Optimising an antibody against UPF0102 protein BIU90_06635

The target is UPF0102 protein BIU90_06635 from Actinomycetes, a member of a protein family named as uncharacterised, and the sequence shown may be only one of its domains. The binder is an antibody Fv, a heavy and a light variable domain, each numbered sequentially along its own chain. In what follows, "heavy" or "light" marks a binder residue, and a residue named with neither belongs to the target. Every structure and every binding outcome described here is computed, and none has been measured.

Target sequence: MGRAEIGQRGEDIATAWLERHGFTVIDRNWRCARGEVDIVARTAEAIVFVEVKTRTGTSAGHPLEAITRSKLRRLRHLVPAWFTAHPEHGAALIRIDAVAVHLVGSRTVVEHVAAVA
Starting antibody: VH: EVQLVESGGGLVQPGGSLRLSCAASGFTISRGFMDWVRQAPGKGLEWVADVNPLLGITIYNQRFKGRFTLSVDRSKNTLYLQMNSLRAEDTAVYYCARGDNVEGYLAYWGQGTLVTVSS VL: DIQMTQSPSSLSASVGDRVTITCKASQDISYELAWYQQKPGKAPKLLIYSDGYLATGVPSRFSGSGSGTDFTLTISSLQPEDFATYYCQQDDNAPYTFGQGTKVEIK

Here is the predicted structure of the unmutated complex.
Amino acid sequence: MGRAEIGQRGEDIATAWLERHGFTVIDRNWRCARGEVDIVARTAEAIVFVEVKTRTGTSAGHPLEAITRSKLRRLRHLVPAWFTAHPEHGAALIRIDAVAVHLVGSRTVVEHVAAVA
Amino acid sequence: EVQLVESGGGLVQPGGSLRLSCAASGFTISRGFMDWVRQAPGKGLEWVADVNPLLGITIYNQRFKGRFTLSVDRSKNTLYLQMNSLRAEDTAVYYCARGDNVEGYLAYWGQGTLVTVSS
Amino acid sequence: DIQMTQSPSSLSASVGDRVTITCKASQDISYELAWYQQKPGKAPKLLIYSDGYLATGVPSRFSGSGSGTDFTLTISSLQPEDFATYYCQQDDNAPYTFGQGTKVEIK
């Protein structure tokens, strides 16, 4: 399975996980001139911008090691652009979350870290 | 008021170990990034490592990986730098620094603590 | 590793002069750059970050510009307290490397 396929499977798993855990997924792979957001979701309280990282059992290190300060900064800077493109969402609160997806053989382990930024 | 106070610097022989501390006040370390940056005498700044305590993720400048370990004790609101197998070129002032929660650039710096590695 | 090259390494200037310091990255770092000021015996102080934003408490005579690989710090009218060493730092990709510094001295 190539890197693109692993990433897509991880996003699908993250989406399903979020929807089972009280999120409504609004957007996936949303792009603008400044970059891309993996998942945009809503809770009763917030619009949540989610970064997804996927790791296989053969990969070194924790998936969230790839979530650097530069990555979180870029994600934060996309928020105004997303709201400009989606004026129907007047959320009072904004949150940035991370989701790690571990693919170990046939097993899947999801780790969700709320409010990373 | 945000404050960072480094301690634990001193004279150590090559091959020795030293643990630096950075006591934080005016904010809780668990939010945002914390960094170590060093400066050899008369030289420029060199980034050592950072940690995002909420993610549990530490990233090292590769030239220090395996010798330096960065850690956080949230109960003491303190950042540590464990330095092992010290060499003369590790002689520097070591700064603790904090990025703000939004941008992550190093807005707050401690006064630094001097580490001298000499026989 | 991303190399950051500052120019000039040092300069002499008079109070009131316009001072320009450049920083060049070895690869595209978008806007992921900060400028720091350091006085002898003191910790660095953040001046400019990202897309030219001033850090809290930094006078408006400081400005930053550039993106991609070429960045500029400008002091529009140098003041006595501005004699210091200035560093750029890229924050795009670890290790988060600094330039070698530019020392601004009194003429």

The site centres on a helix rich in arginine, with R69, R73, R74 and R76 beside the greasy L64 and L72. Around it lie H62, I67 and T68, strand residues such as V113, and the small loop residues A115, V116 and A117. In the starting model, heavy D35 and D50 form salt bridges with R69, light D91 does so with R69 and R73, and heavy F33 packs against R69 and L72. Each candidate below is built on the parent sequence, meaning the best design so far, and replaces it only if predicted to bind better.

1. Problem: How do light Y31→F and E32→M in CDR-L1, together with light D91→L in CDR-L3, alter the way the binder recognises the target? Solution: Recognition is predicted to worsen greatly. In the parent sequence, light Y31 hydrogen-bonds to and packs against H77, light E32 pairs with R73 and R74, and light D91 pairs with R69 and R73. The model cannot place the new side chains reliably. A likely reason is charge: two acids facing arginines become greasy residues, though the three swaps are not separated.

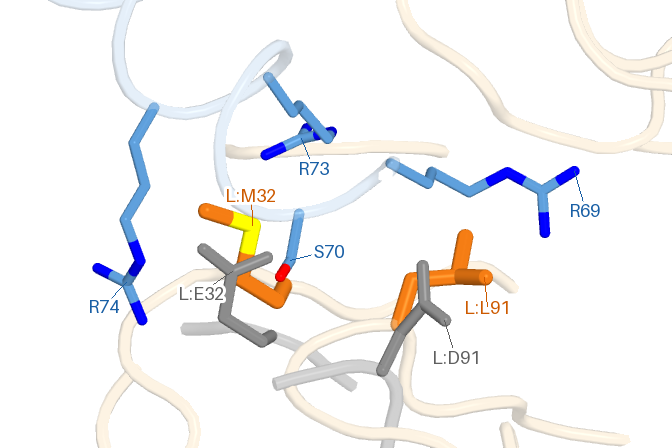
Light E32→M and D91→L beside target residues R69, S70, R73 and R74, with old side chains gray, new ones orange and the target blue. Here and below, any dashes link polar atoms that lie close in one sampled model; the text goes by what most predictions agree on, which may be fewer bonds.

2. Problem: Compare the parent sequence with a candidate carrying heavy N52→F in CDR-H2 plus heavy N101→Q and E103→D in CDR-H3. Which is expected to bind the target more tightly? Solution: The parent sequence, by a large predicted margin. There, heavy N52 only grazes L72 and heavy N101 has no steady contact, while heavy E103 hydrogen-bonds to H77 and, through its backbone, to R73. The new side chains have no trustworthy placement, so the contacts cannot show which swap does the harm.

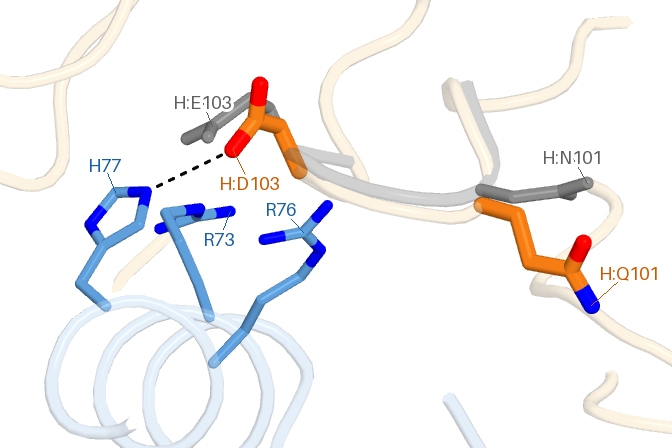
Heavy N101→Q and E103→D beside target residues R73, R76 and H77.

3. Problem: Evaluate how heavy V102→Q, a single swap in CDR-H3, affects this binder compared with the parent sequence. Solution: It probably matches the parent sequence, which stays in place. Heavy V102 packs against R76. Heavy Q102 instead makes a backbone hydrogen bond to R76 and packs against A117. One modest set of contacts replaces another, which may be why the prediction hardly moves.

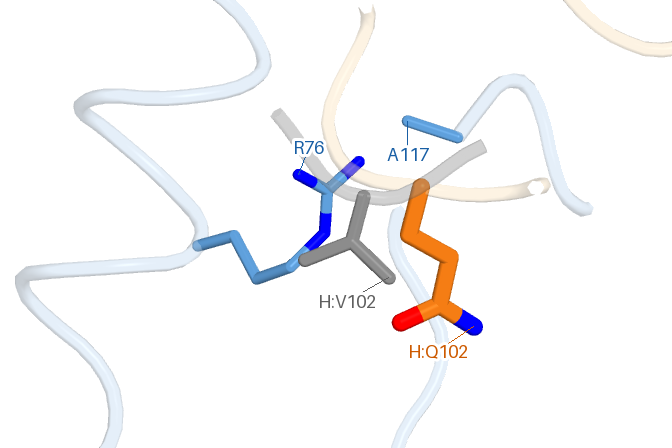
Heavy V102→Q beside target residues R76 and A117.

4. Problem: If heavy L54→F (CDR-H2), heavy Y105→F (CDR-H3) and light D91→S (CDR-L3) are introduced together, does predicted binding go down? Solution: Yes, it is expected to drop. In the parent sequence, heavy L54 packs against V116, heavy Y105 packs against and hydrogen-bonds to R73, and light D91 bridges R69 and R73. The replacements cannot be positioned with confidence. Phenylalanine lacks tyrosine's hydroxyl and serine lacks aspartate's charge, so weaker polar pairing with the arginines is a plausible cause, but not an isolated one.

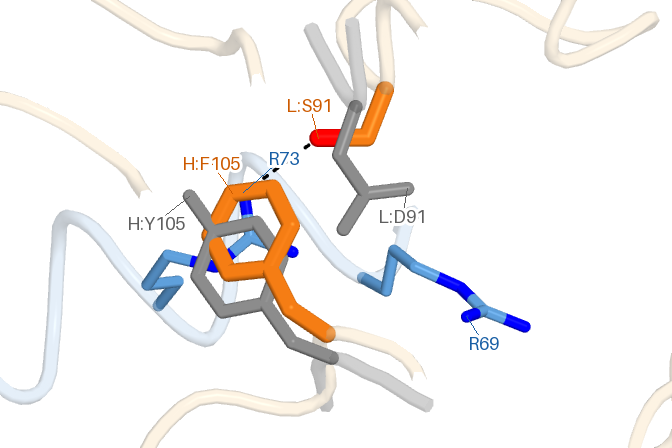
Light D91→S and heavy Y105→F beside target residues R69 and R73.

5. Problem: How do heavy I57→L and I59→V in CDR-H2, with heavy G104→R in CDR-H3, alter the way the binder recognises the target? Solution: Recognition is predicted to worsen. Heavy I57 packs against L64 and E65, heavy I59 lightly touches E65 and T68, and heavy G104 sits close to R69 and R73. None of the new side chains has a dependable position. Placing an arginine near two others may cause charge repulsion, but the two milder swaps could also contribute.

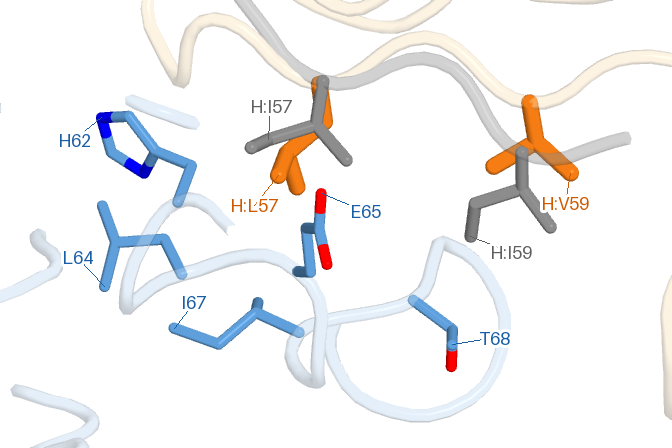
Heavy I57→L and I59→V beside target residues H62, L64, E65, I67 and T68.

6. Problem: Compare the parent sequence with a candidate carrying heavy F33→W in CDR-H1 and heavy G99→A and G104→Y in CDR-H3. Which is expected to bind more tightly? Solution: The candidate, and it becomes the parent sequence with all three swaps. Heavy W33 keeps the packing on R69 and L72 and adds T68. Heavy A99 makes only a light touch on R69, where glycine had no steady contact. Heavy Y104 packs against R69, L72, R73, R76 and A117, where glycine did little. The larger aromatic surface probably helps, though the swaps are tested only together.

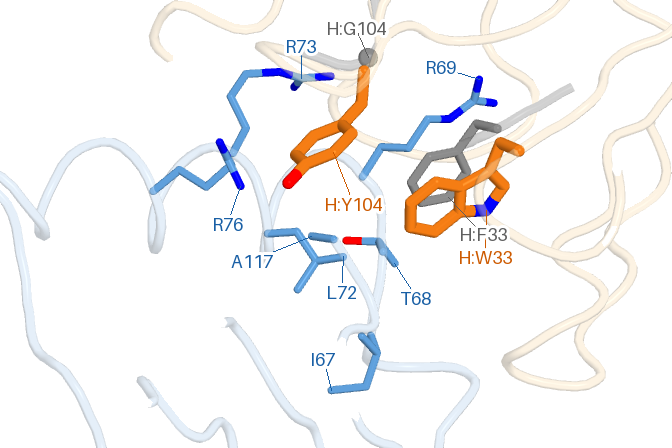
Heavy F33→W and G104→Y beside target residues I67, T68, R69, L72, R73, R76 and A117.

7. Problem: Evaluate how light E32→N, a single swap in CDR-L1, affects this binder compared with the parent sequence. Solution: It probably outperforms the parent sequence, and asparagine is carried forward. Light E32 forms salt bridges with R73 and R74, hydrogen-bonds to S70 and packs against S70 and R73. Light N32 keeps only the packing on S70 and a hydrogen bond to R73. Nearby, light D91 loses its salt bridge with R69 and light D92 its salt bridge with R74. The contacts alone do not explain this gain.

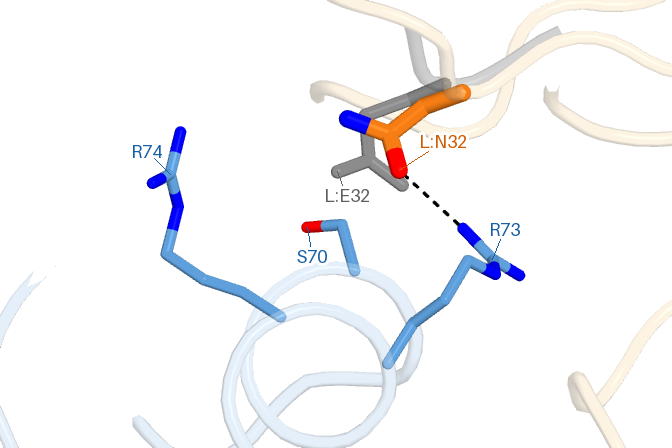
Light E32→N beside target residues S70, R73 and R74.

8. Problem: If heavy V102→R is introduced alone in CDR-H3, does predicted binding go down? Solution: No, it is expected to hold steady, and the parent sequence stays as it is. Both valine and arginine make only slight contact with R76, while heavy L55 loses its packing on L64. With so little contact at position 102 before or after, a small effect is unsurprising.

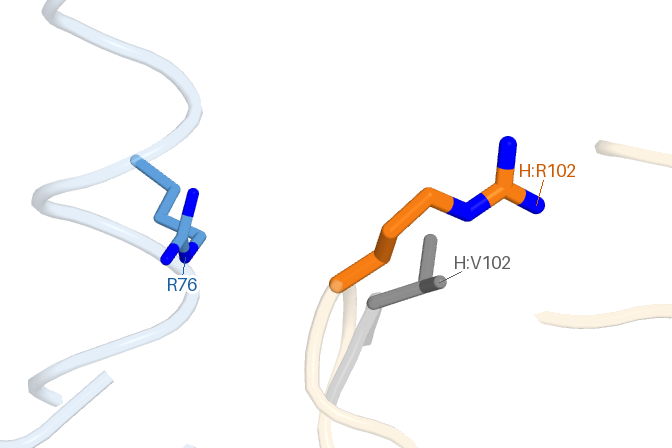
Heavy V102→R beside target residue R76.

9. Problem: How do heavy L54→A in CDR-H2 and heavy V102→R and E103→I in CDR-H3 together alter the way the binder recognises the target? Solution: Recognition is predicted to improve, and all three swaps join the parent sequence. Heavy A54 only skims V113 and V116, where leucine packed against V113. Heavy R102 still just touches R76. Heavy I103 keeps the backbone hydrogen bond to R73 but gives up glutamate's salt bridge with R73, its hydrogen bond to H77 and its packing on both. Elsewhere, heavy R31 now packs against A115 and the backbone of heavy Y104 hydrogen-bonds to R73. These small gains do not clearly account for the result.

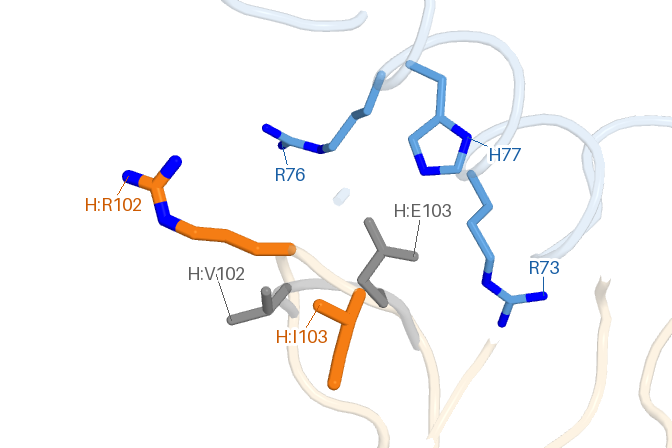
Heavy V102→R and E103→I beside target residues R73, R76 and H77.

10. Problem: Compare the parent sequence with a candidate carrying heavy Y104→Q and Y105→V in CDR-H3 and light S50→N in CDR-L2. Which is expected to bind more tightly? Solution: The parent sequence, by a large predicted margin. Its heavy Y104 packs against R69, L72, R73, R76 and A117 and hydrogen-bonds to R76 and to the backbone of A117, while its own backbone bonds to R73. Heavy Y105 packs against and hydrogen-bonds to R73, and light S50 is only near R73. The new residues are not placed reliably. Losing two aromatic rings is the likeliest cause, although light S50→N is not ruled out.

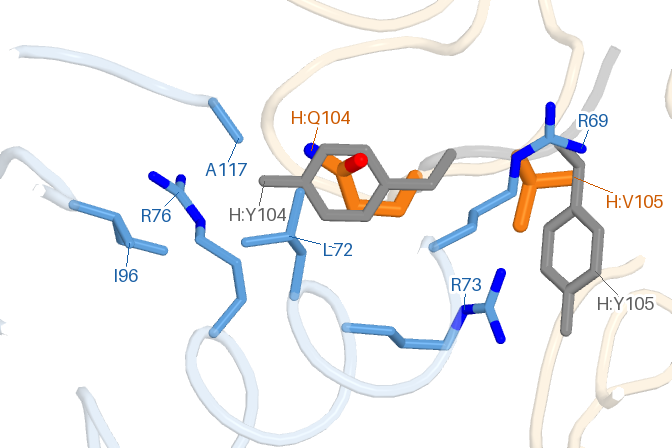
Heavy Y104→Q and Y105→V beside target residues R69, L72, R73, R76, I96 and A117.

11. Problem: Evaluate how heavy W33→Y (CDR-H1), heavy L106→Y (CDR-H3) and light D92→S (CDR-L3) affect this binder compared with the parent sequence. Solution: Together they probably underperform it by a wide margin. Heavy W33 packs against T68, R69, L72 and A117. Heavy Y33 packs only against R69 and L72, though it gains hydrogen bonds to the backbone of I67 and R69. Positions 106 and 92 touch the target lightly before and after. Heavy Y104 also loses its packing on R69 and its bond to R76, and light N32 its packing on S70. The smaller ring at position 33 may matter, but the swaps are bundled.

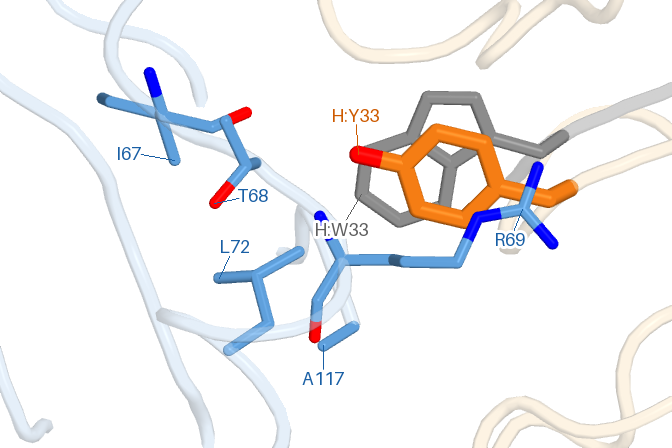
Heavy W33→Y beside target residues I67, T68, R69, L72 and A117.

12. Problem: If heavy N52→K is introduced alone in CDR-H2, does predicted binding go down? Solution: Yes, it is expected to drop. Heavy N52 lightly touches V116 and A117, whereas heavy K52 only brushes I67. Heavy L55 gains packing on V113 and heavy I59 on E65, but heavy R31 leaves A115 and heavy L55 leaves L64. Lysine's charge finds no polar partner in the model, which may explain part of the loss.

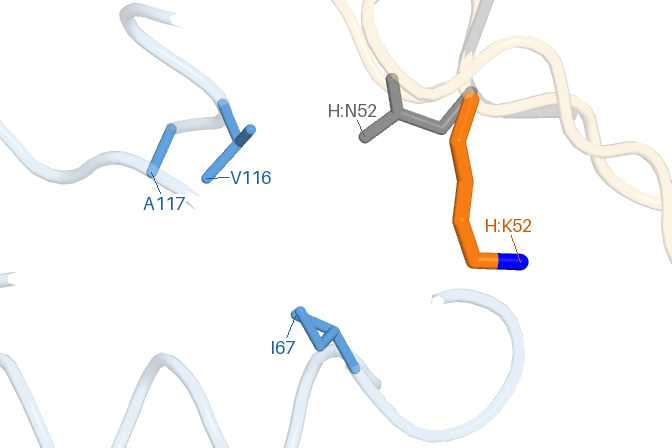
Heavy N52→K beside target residues I67, V116 and A117.

13. Problem: How do light Y31→W and N32→L in CDR-L1, with light D91→Y in CDR-L3, alter the way the binder recognises the target? Solution: Recognition is predicted to worsen greatly. In the parent sequence, light Y31 packs against R73 and H77 and hydrogen-bonds to H77, light N32 packs against S70 and hydrogen-bonds to R73, and light D91 forms a salt bridge with R73. The new side chains have no reliable pose. Loss of the acid's charge beside R73 is one plausible cause among three swaps.

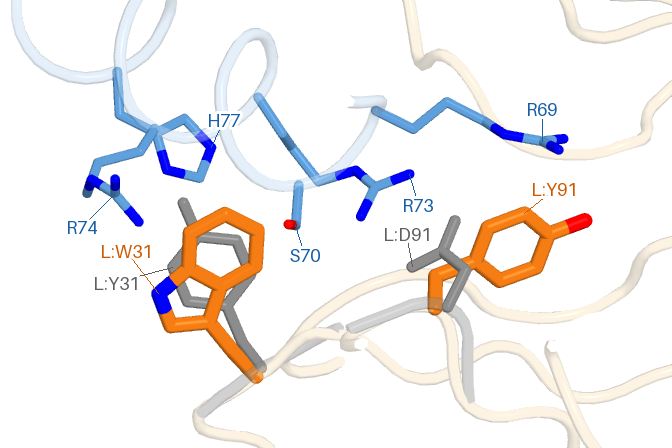
Light Y31→W and D91→Y, laid onto the earlier design's pose, beside target residues R69, S70, R73, R74 and H77.

14. Problem: Compare the parent sequence with a candidate carrying heavy G32→S in CDR-H1, light Y31→H in CDR-L1 and light D91→E in CDR-L3. Which is expected to bind more tightly? Solution: The parent sequence, by a large predicted margin. Light E91 pairs with both R69 and R73 and adds a backbone hydrogen bond to R73, yet light H31 loses all of tyrosine's contacts with R73 and H77. Heavy S32 also drops glycine's slight touch on V116 and A117. Elsewhere, heavy R31 leaves A115, heavy W33 leaves L72, and heavy I103 loses its backbone bond to R73. The lost tyrosine contacts may outweigh the extra salt bridge.

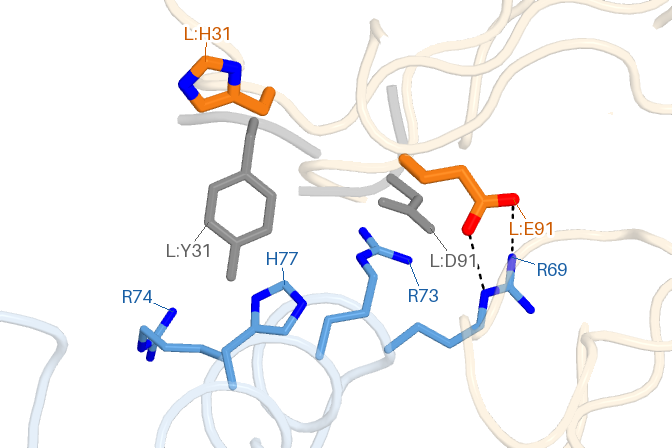
Light Y31→H and D91→E beside target residues R69, R73, R74 and H77.

15. Problem: Evaluate how heavy W33→Q, a single swap in CDR-H1, affects this binder compared with the parent sequence. Solution: It probably underperforms the parent sequence by a wide margin. Heavy W33 packs against T68, R69, L72 and A117, while heavy Q33 packs only against R69. Light D91 gains a salt bridge with R69, but heavy R31 leaves A115 and light N32 leaves S70. The loss of a broad aromatic surface is the likely reason.

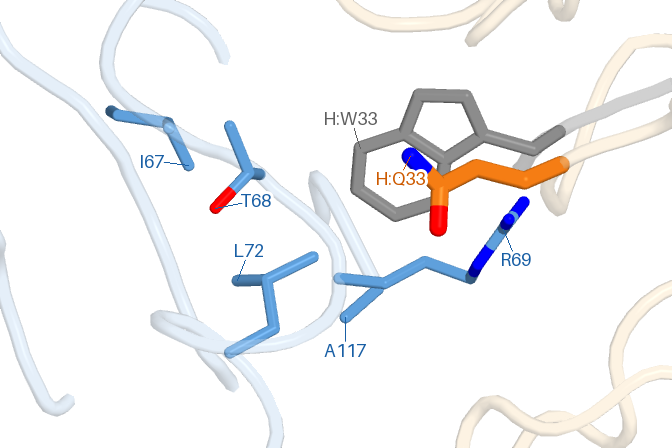
Heavy W33→Q beside target residues I67, T68, R69, L72 and A117.

The best design overall is the candidate from the ninth problem. It carries heavy F33→W, L54→A, G99→A, V102→R, E103→I and G104→Y, plus light E32→N, and is predicted to bind far better than the starting antibody. Confidence in its modelled interface is moderate.

Final antibody: VH: EVQLVESGGGLVQPGGSLRLSCAASGFTISRGWMDWVRQAPGKGLEWVADVNPALGITIYNQRFKGRFTLSVDRSKNTLYLQMNSLRAEDTAVYYCARADNRIYYLAYWGQGTLVTVSS VL: DIQMTQSPSSLSASVGDRVTITCKASQDISYNLAWYQQKPGKAPKLLIYSDGYLATGVPSRFSGSGSGTDFTLTISSLQPEDFATYYCQQDDNAPYTFGQGTKVEIK

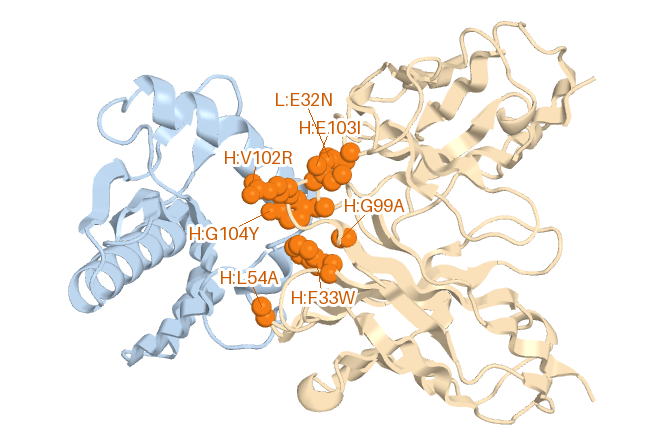
The whole final complex, with the target pale blue, the binder pale orange and the side chains that differ from the start shown as orange spheres.

What does this target want from a binder? The predictions favor broad aromatic side chains over the arginine-rich helix. Heavy position 33 is the clearest case: tryptophan is preferred, and glutamine alone costs a great deal. Tyrosine at heavy 104 looks valuable and heavy Y105 looks worth keeping, though both were tested only alongside other swaps.

Acids suit the arginines in some places but not all. Heavy D35 and D50 hold R69 in the final model and were never varied. Light D91 pairs with R73, and every candidate that changes it is predicted to be worse, always in company with other swaps. At light 32, however, asparagine alone beats glutamate, and at heavy 103 isoleucine is acceptable within a successful trio. More salt bridges therefore do not guarantee a better prediction.

Light Y31, which meets R73 and H77, is best left as tyrosine on present evidence, again from combined swaps. Greasy residues at heavy 55 and 57 suit the patch around L64, while alanine is tolerated at heavy 54. Heavy 102 is forgiving, since glutamine and arginine each perform about like valine. The predictions advise against lysine at heavy 52 and against trading the tryptophan at heavy 33 for a smaller or purely polar side chain. They also urge caution with arginine at heavy 104, close to the target's own arginines.